# Side-chain substitutions in a minibinder against a DDH domain-containing protein

The target is a DDH domain-containing protein from Chloroflexota.

Target sequence: MTIERLDTLLAAISHTERVLILTHNDPDPDAIGSAVSLRHLLVNRLNVTVKIAYRGIIGRAENKALVRYLDHPLQQFSRADLVPPVGIAVVDTQPGAGNSPLRQPIDVALVIDHHPWHSETTSARFAEVRSDVGATSTILTEYLQTAGIELPTPIATALFYGIKTDTMGLGRSGTIADAEAYSFLLPRIDSRALFEIERAQVPADYFKSLVNTVRATRIYRDVLIAYIGWMKYPDLAAEIADWLLRLKGIQWVVCLGAHKDNLIVAIRSRHQRGGAGRLAQTIIGSLGTAGGHGTMAGGQVRLDGRDPEILSRQINQAVLAYFNISPEETSRSLLIEGE

Starting minibinder sequence: SSDEEDDAALDAILRAVDAGDEDRGVEMLADEVAELETDDELFERYFSLLRGLLSRFYAGEYDLDDDEDRERGRQVFAVIDEAFLRVYFDERRR

Co-folded model of the target and the binder:
């Protein structure tokens, strides 16, 4: 990261006094940490007012705890936010991505992301897209180091947690750049807040969903397929998938759940060569939107009045086909009926 | 002195990870840090151990381009996190 890159970033967004920072839909710790950090950079270097906005739901207990710790820095996206003059920045996603809050082409000043390149990003005034780092928070940490501005403890804690969750403590997609960002952030974090965020309490309905999901699991070889049913927030699919991946002998988890008018698909893998994004694209295809890479992926398919359980069986068949597993192959349940 | 204690703890955790016994690594570290009297002492030890682990990455003891080393690093981070979270949330300590 260089002073020249930083100056170019600042020049690209300096054309207006009002800035809108957009995260991906249903933002996670990396999106939240990146957004608050970019705001900190911009308000310290430019004479701007900044709003951070998102679509969807912050549903996970840990993500709610993070947002609360940061004093609620994000707002729901409003169409009025796009009314010019406004400089638009997008973090942890890209224009045209399936999880982007932008539903039509518009002029974007900044794109800062670590996912694979999307073609609509080419039109941005400035793009820092580094698919060779494990988190967007790593990129923002480098910009803050280069800028040499004071980094408040809450922002350092959010950046650290974003890198930790996206890389699972550097073990999943972690790089030397992520480790360097960790080293810079570590003396600046609030360890009490981090521990409280990581162990945020969940409501009783979470445990009901977990029990029902465990009862509904089917295991084919090292592939676990689970249907949650109706979910209060879409991130529950990924949350339960992370839990189920801990089952000994499992290399792949595909979790499905219904939320509003969508079937949500979450994919997790221990497979060293990755391929979760490929699986997501294959099983969802033109039915919906899919994204992800490495060992984590997901997507959604519109229900359009269809029974989500029936649609989930269609996706399950696509999963079996992807792994060359016959639909007639004997599967295992996680629990014996009546236990 | 604390650097030497951190290196000894990291070496013990690594030996447990290499033996496929992460649970034992968690138990050993949790027992050690449960003797700390205050949350501030606990947080200082957590910071010190994580700094030590990251220093090993800088020294090239872990090759993050090698899948086995990446997984070993993840396992060591996970042992540290679990041990400290168990002690921090242990109602009997409070």
């Amino acid at each position: 990261m260089t002073i020249e890159r930083l100056d170019t970033l600042l020049a690209a967004i300096s054309h207006t006094e009002r800035v809108l920072i957009l995260t991906h839909n249903d933002p996670d710790p990396d999106a939240i940490g990146s957004a608050v950090s970019l705001r900190h950079l911009l308000v310290n270097r430019l004479n701007v007012t900044v709003k951070i906005a998102y679509r969807g739901i912050i549903g996970r207990a840990e993500n709610k705890a993070l947002v609360r710790y940061l004093d609620h820095p994000l707002q729901q996206f409003s169409r009025a936010d796009l009314v010019p003059p406004v400089g638009i920045a997008v973090v942890d996603t890209q224009p045209g991505a399936g999880n982007s809050p932008l539903r039509q082409p518009i002029d974007v000043a900044l794109v800062i992301d670590h996912h694979p390149w999307h073609s609509e990003t080419t039109s941005a005034r400035f793009a820092e897209v580094r698919s060779d780092v494990g988190a967007t928070s790593t990129i923002l940490t480098e910009y803050l180091q280069t800028a040499g501005i004071e980094l408040p403890t809450p922002i350092a804690t959010a950046l650290f947690y974003g890198i930790k969750t996206d890389t699972m403590g550097l073990g999943r997609s972690g790089t030397i750049a992520d480790a360097e960002a960790y080293s810079f952030l570590l003396p600046r974090i609030d360890s009490r807040a981090l521990f409280e965020i990581e162990r945020a309490q969940v409501p009783a309905d979470y445990f009901k969903s977990l029990v029902n999901t465990v009862r509904a699991t089917r295991i084919y070889r090292d592939v676990l397929i689970a249907y949650i049913g109706w979910m209060k927030y879409p991130d529950l699919a990924a949350e339960i998938a992370d839990w189920l991946l801990r089952l000994k002998g499992i290399q792949w988890v595909v979790c499905l759940g219904a939320h509003k008018d969508n079937l949500i698909v979450a994919i997790r893998s221990r497979h060293q060569r990755g391929g979760a994004g490929r699986l997501a694209q294959t099983i969802i295809g033109s039915l919906g939107t899919a994204g992800g890479h490495g060992t984590m992926a997901g997507g959604q398919v519109r229900l359009d009045g269809r029974d989500p359980e029936i649609l989930s069986r269609q996706i399950n068949q696509a999963v079996l086909a992807y792994f060359n597993i016959s639909p007639e192959e004997t599967s295992r349940s996680l629990l014996i009926e009546g236990e | 002195s604390s650097d030497e204690e951190d290196d000894a703890a990291l070496d013990a955790i690594l030996r447990a990870v290499d033996a496929g016994d992460e649970d034992r690594g968690v138990e050993m570290l949790a027992d050690e840090v449960a003797e700390l009297e205050t949350d501030d002492e606990l947080f200082e030890r957590y910071f010190s151990l994580l700094r030590g682990l990251l220093s090993r990455f800088y020294a090239g003891e872990y090759d993050l381009d090698d899948d086995e080393d990446r997984e070993r690093g993840r396992q060591v981070f996970a042992v540290i996190d679990e041990a400290f979270l168990r002690v921090y949330f242990d109602e009997r300590r409070r």

All structures and binding outcomes here are computed predictions, with no experimental measurements behind them.

## Round 1: R51V

For the R51V variant, predicted binding to the target deteriorates relative to the starting design. The substitution replaces a long, positively charged side chain in binder helix 3 with a small, branched one. Valine suits helices less well than arginine, but neither design can be placed reliably on the target, so no contact explains the result. R51 stays.

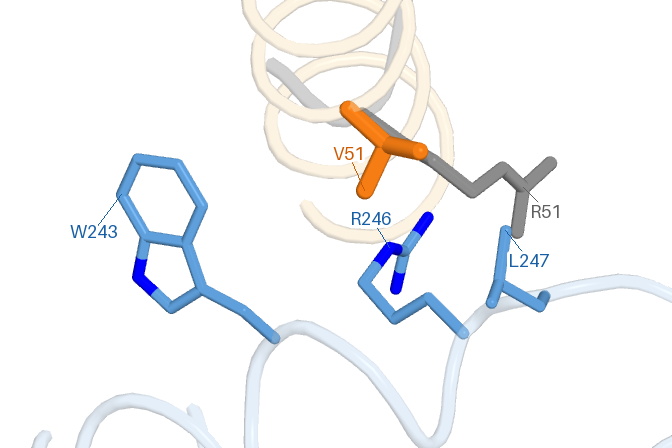
R51V, with the old binder laid onto the new pose, showing the old side chain in gray, the new one in orange, and target W243, R246 and L247 in blue. Dashes in these pictures mark polar contacts in a single prediction; some don't hold up in repeat predictions, and the text doesn't count them.

## Round 2: F84Y

In short, the F84Y variant is predicted to bind worse than the starting design. It keeps an aromatic ring in binder helix 4 and adds a hydroxyl group, which is generally costly to bury without a hydrogen-bond partner. Whether that happens here is unknown, since the binding geometry is uncertain with either residue. F84 is retained.

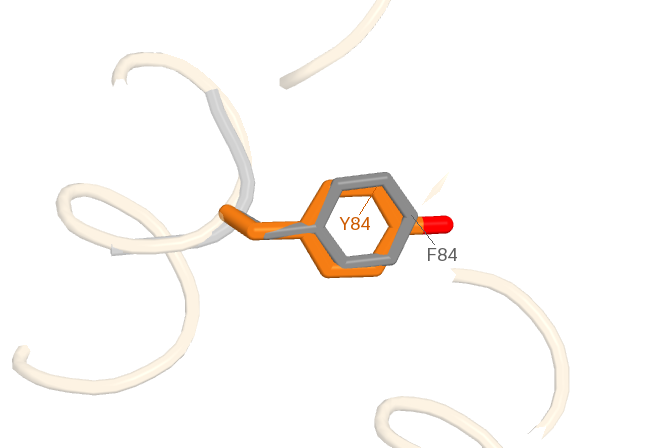
F84Y, with the old binder laid onto the new pose and no target residue near enough to be drawn.

## Round 3: D39Q

Judged against the starting design, D39Q is predicted to diminish binding. Glutamine keeps this position in binder helix 3 polar but removes its negative charge. The charge may matter, although neither model offers dependable contacts to show why. The substitution is dropped.

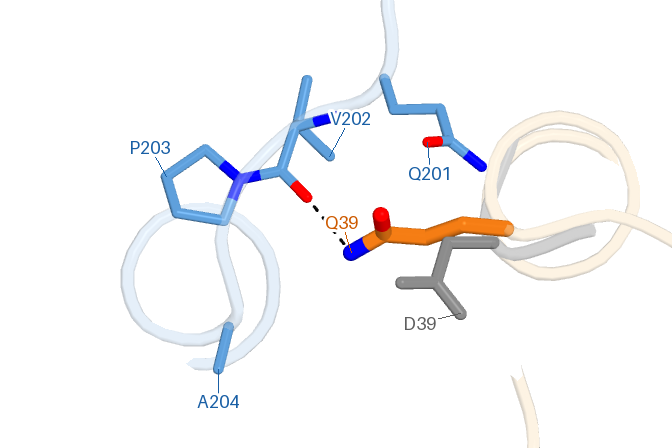
D39Q, with the old binder laid onto the new pose, beside target Q201, V202, P203 and A204.

## Round 4: D81L

By the model's reckoning, the D81L variant is a weaker binder than the starting design. An acidic side chain in binder helix 4 becomes hydrophobic and can no longer form salt bridges. The binder's placement remains unresolved, leaving the cause open. D81 is kept.

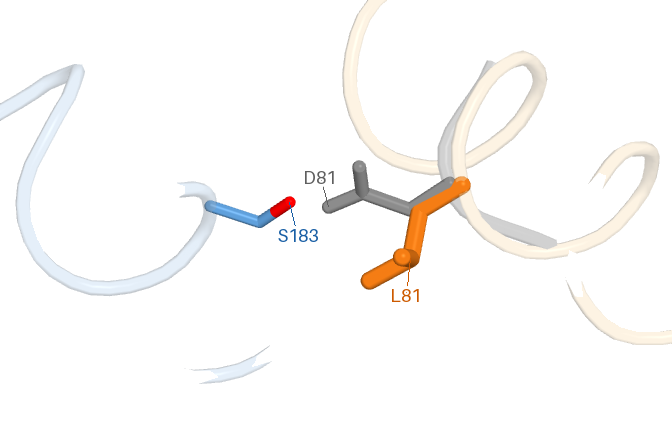
D81L, with the old binder laid onto the new pose, beside target S183.

## Round 5: L50D

For L50D, the prediction is worse binding than the starting design. This is the opposite chemical exchange, putting a short, charged side chain in place of a hydrophobic one in binder helix 3. Aspartate tolerates burial poorly and tends to weaken helices, but there is no trustworthy complex in which to check either effect. L50 remains.

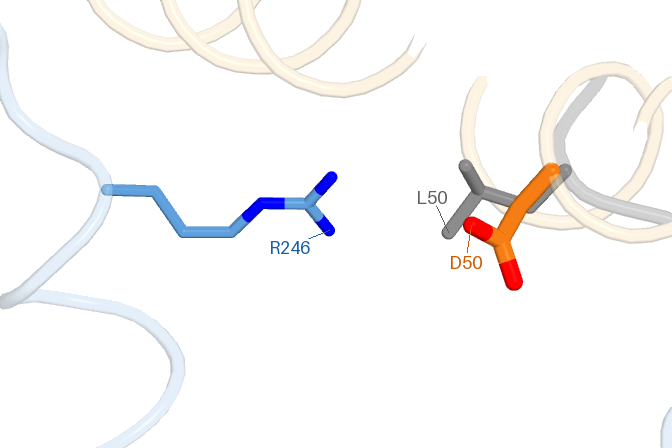
L50D, with the old binder laid onto the new pose, beside target R246.

## Round 6: F43E

Predicted affinity for the F43E variant goes down. Binder helix 3 gives up a broad aromatic surface for a flexible, acidic side chain. Neither version docks convincingly, so the decline cannot be traced to a particular contact. The starting sequence is still the best design so far.

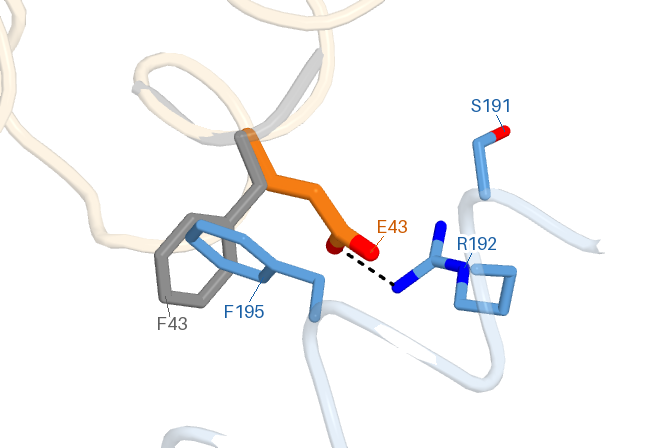
F43E, with the old binder laid onto the new pose, beside target S191, R192 and F195.

## Round 7: G73F

With G73F, binding to the target is expected to improve over the starting design. The binder now adopts a well-defined position, in which F73 of helix 4 rests against L170 in a target loop.

Glycine has no side chain to offer this leucine, whereas a phenyl ring can cover part of its nonpolar surface. Replacing glycine may also steady the helix, and both effects could contribute. G73F is carried forward.

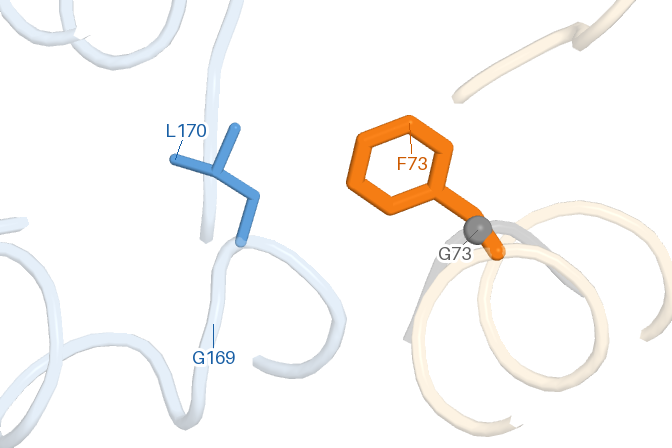
G73F with target G169 and L170.

## Round 8: L85H

In brief, the L85H variant is predicted to bind better than the best design so far. In binder helix 4, L85 lies against target F195 and R199. Histidine preserves those contacts and also meets target E198, forming a hydrogen bond to it.

This patch mixes aromatic and charged residues, so a ring that can both pack and hydrogen-bond plausibly suits it better than leucine. The gain comes despite the loss of a hydrogen bond from binder R70 to the backbone of target G174. L85H joins G73F.

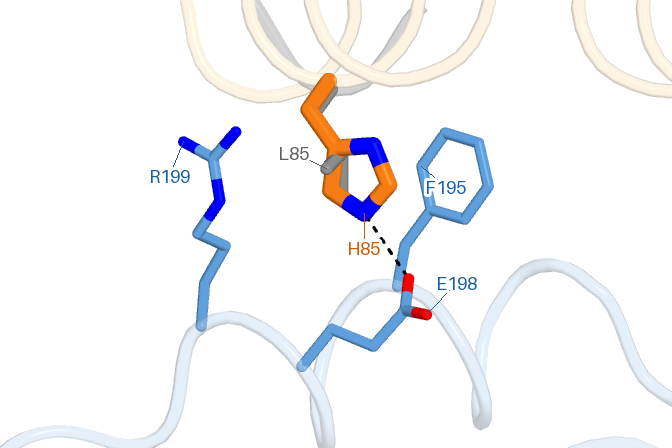
L85H with target F195, E198 and R199.

## Round 9: L54Y

Compared with the best design so far, L54Y is expected to diminish binding greatly. L54, in binder helix 3, sits against target Y182, and with tyrosine in its place the complex is no longer reliably predicted. A reasonable inference is that the space fits leucine but cannot accommodate a longer, rigid ring with a polar tip. L54 stays.

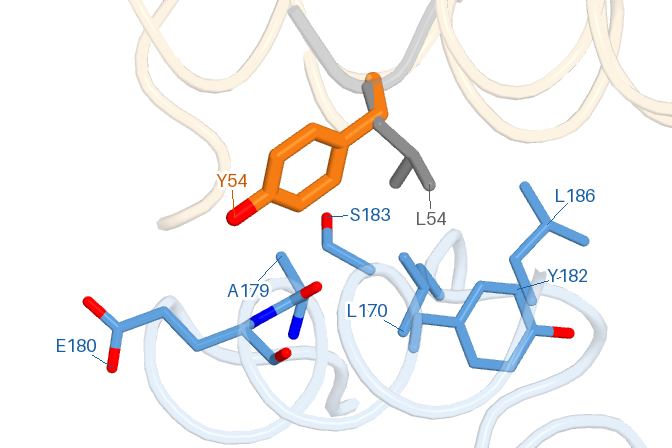
L54Y, laid onto the earlier design's pose, with target L170, A179, E180, Y182, S183 and L186.

## Round 10: D39P

As modelled, the D39P variant is a far weaker binder than the best design so far. D39, in binder helix 3, forms a salt bridge with target R192, while the proline variant has no clear binding position.

Proline removes the charge and constrains the backbone. Since glutamine also fares worse here in round 3, loss of the charge is a plausible shared cause, with backbone strain a possible extra cost. D39 is retained.

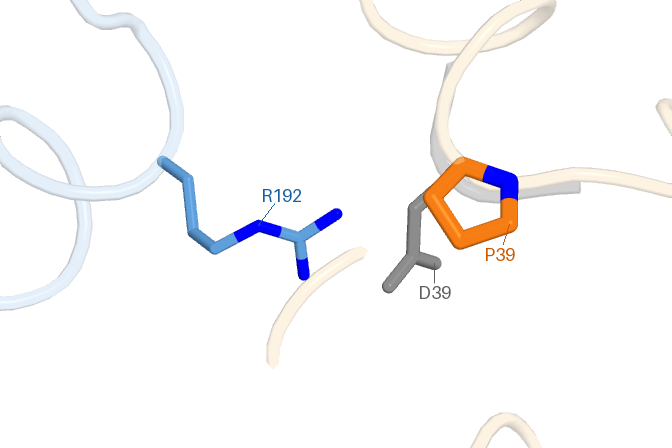
D39P, laid onto the earlier design's pose, with target R192.

## Round 11: F43I

For F43I, the computed verdict is far worse binding than the best design so far. From binder helix 3, F43 spreads across target S191, R192 and F195. With isoleucine, the binder's placement becomes uncertain.

Isoleucine is hydrophobic too, but it is smaller and branches close to the backbone. Together with F43E, this suggests that the site favors the reach and flat face of the ring. F43 is kept.

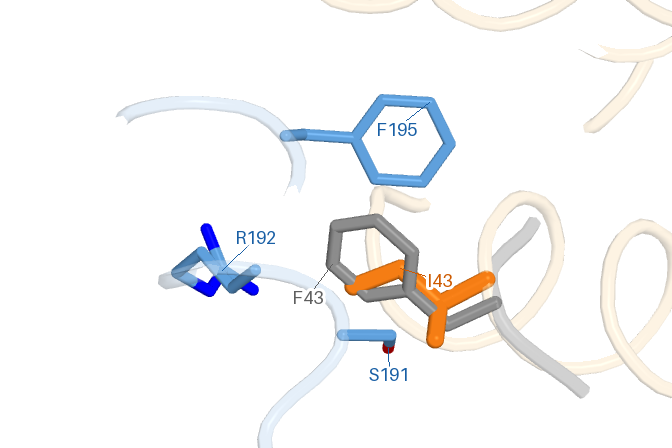
F43I with target S191, R192 and F195.

## Round 12: R70N

Predicted affinity for the R70N variant falls sharply from that of the best design so far. R70, in binder helix 4, only grazes target loop residues G171, R172 and S173, yet the asparagine variant lacks a dependable docking geometry.

Such light contacts do not explain so large a loss. Arginine's length, its charge or its greater preference for helices might be involved. R70 remains.

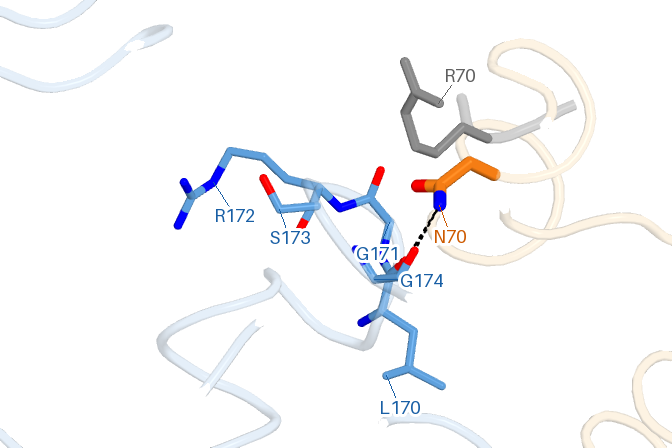
R70N with the target loop from L170 to G174.

## Round 13: Y58L

For the Y58L variant, predicted binding improves greatly over the best design so far. Y58, in binder helix 3, presses against target E180 and S183, with hydrogen bonds to S183 and to the backbone of A179 and E180. Leucine gives these up and nestles against target I176 and A179. Elsewhere, binder R70 gains hydrogen bonds to the backbone of target L170 and G174.

The smaller side chain seems to match this nonpolar patch and may let the binder seat better against the loop. The tyrosine's hydrogen bonds may also be worth less than they appear, since such bonds largely replace ones made with water. Y58L is carried forward with G73F and L85H.

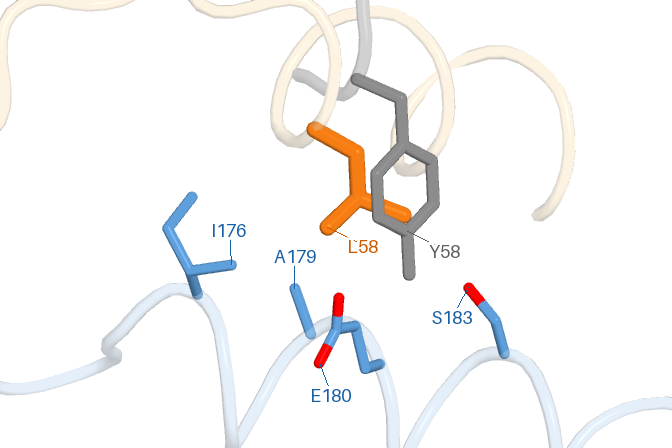
Y58L with target I176, A179, E180 and S183.

## Round 14: F57M

Put briefly, the F57M variant is predicted to bind worse than the best design so far. F57, in binder helix 3, shares target I176 and A179 with its neighbor L58, whereas methionine contacts target L170 instead. Binder loop residue L64 picks up a contact with target T175, but binder R70 loses its hydrogen bond to the L170 backbone.

The new contacts apparently do not compensate for the lost ring packing and hydrogen bond. F57 stays.

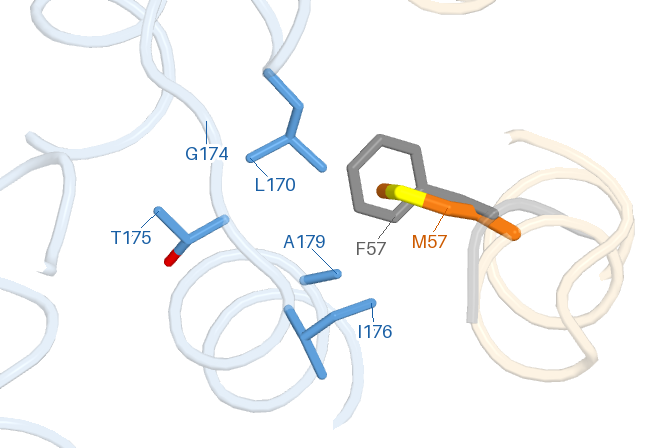
F57M with target L170, G174, T175, I176 and A179.

## The resulting design

The highest-ranked variant carries Y58L, G73F and L85H. It is predicted to bind far better than the starting design, and its interface is modelled with confidence.

Final sequence: SSDEEDDAALDAILRAVDAGDEDRGVEMLADEVAELETDDELFERYFSLLRGLLSRFLAGEYDLDDDEDRERFRQVFAVIDEAFHRVYFDERRR

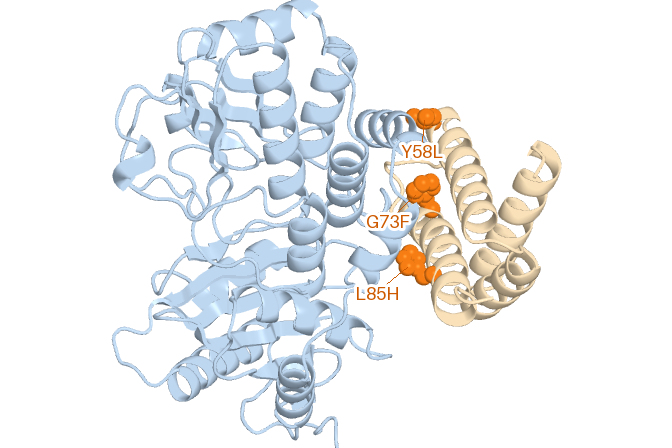
The whole final complex, with the target in pale blue, the binder in pale orange, and binder L58, F73 and H85 as orange spheres.

## What this target wants from a binder

The predictions favor a hydrophobic face on binder helices 3 and 4, with side chains sized to their sites. In helix 3, that means an aromatic ring at 43 against target S191, R192 and F195, leucine at 54 against target Y182, and F57 with a compact L58 over target I176 and A179. Binder L50 covers target L186. In helix 4, phenylalanines at 73 and 84 meet target L170 and F195, respectively.

Around this face, the models favor complementary polar groups. Acidic binder residues at 39 and 81 pair with target R192 and K164, histidine at 85 hydrogen-bonds to target E198, and arginine at 70 reaches the backbone of the target loop. Other modelled contacts, including binder Y46, Y88 and F89 around target F195, are not tested by substitution.

The predictions argue against neutralizing positions 39 or 81, placing acids at 43 or 50, introducing tyrosine at 54 or 84, or keeping it at 58. They also disfavor trading the rings at 43 and 57 for nonaromatic side chains, or shortening R70 to asparagine. Valine at 51 is disfavored too, though no contact explains why. The evidence at 50, 51, 81 and 84 is the least direct, because those substitutions are compared without a reliable model of the complex.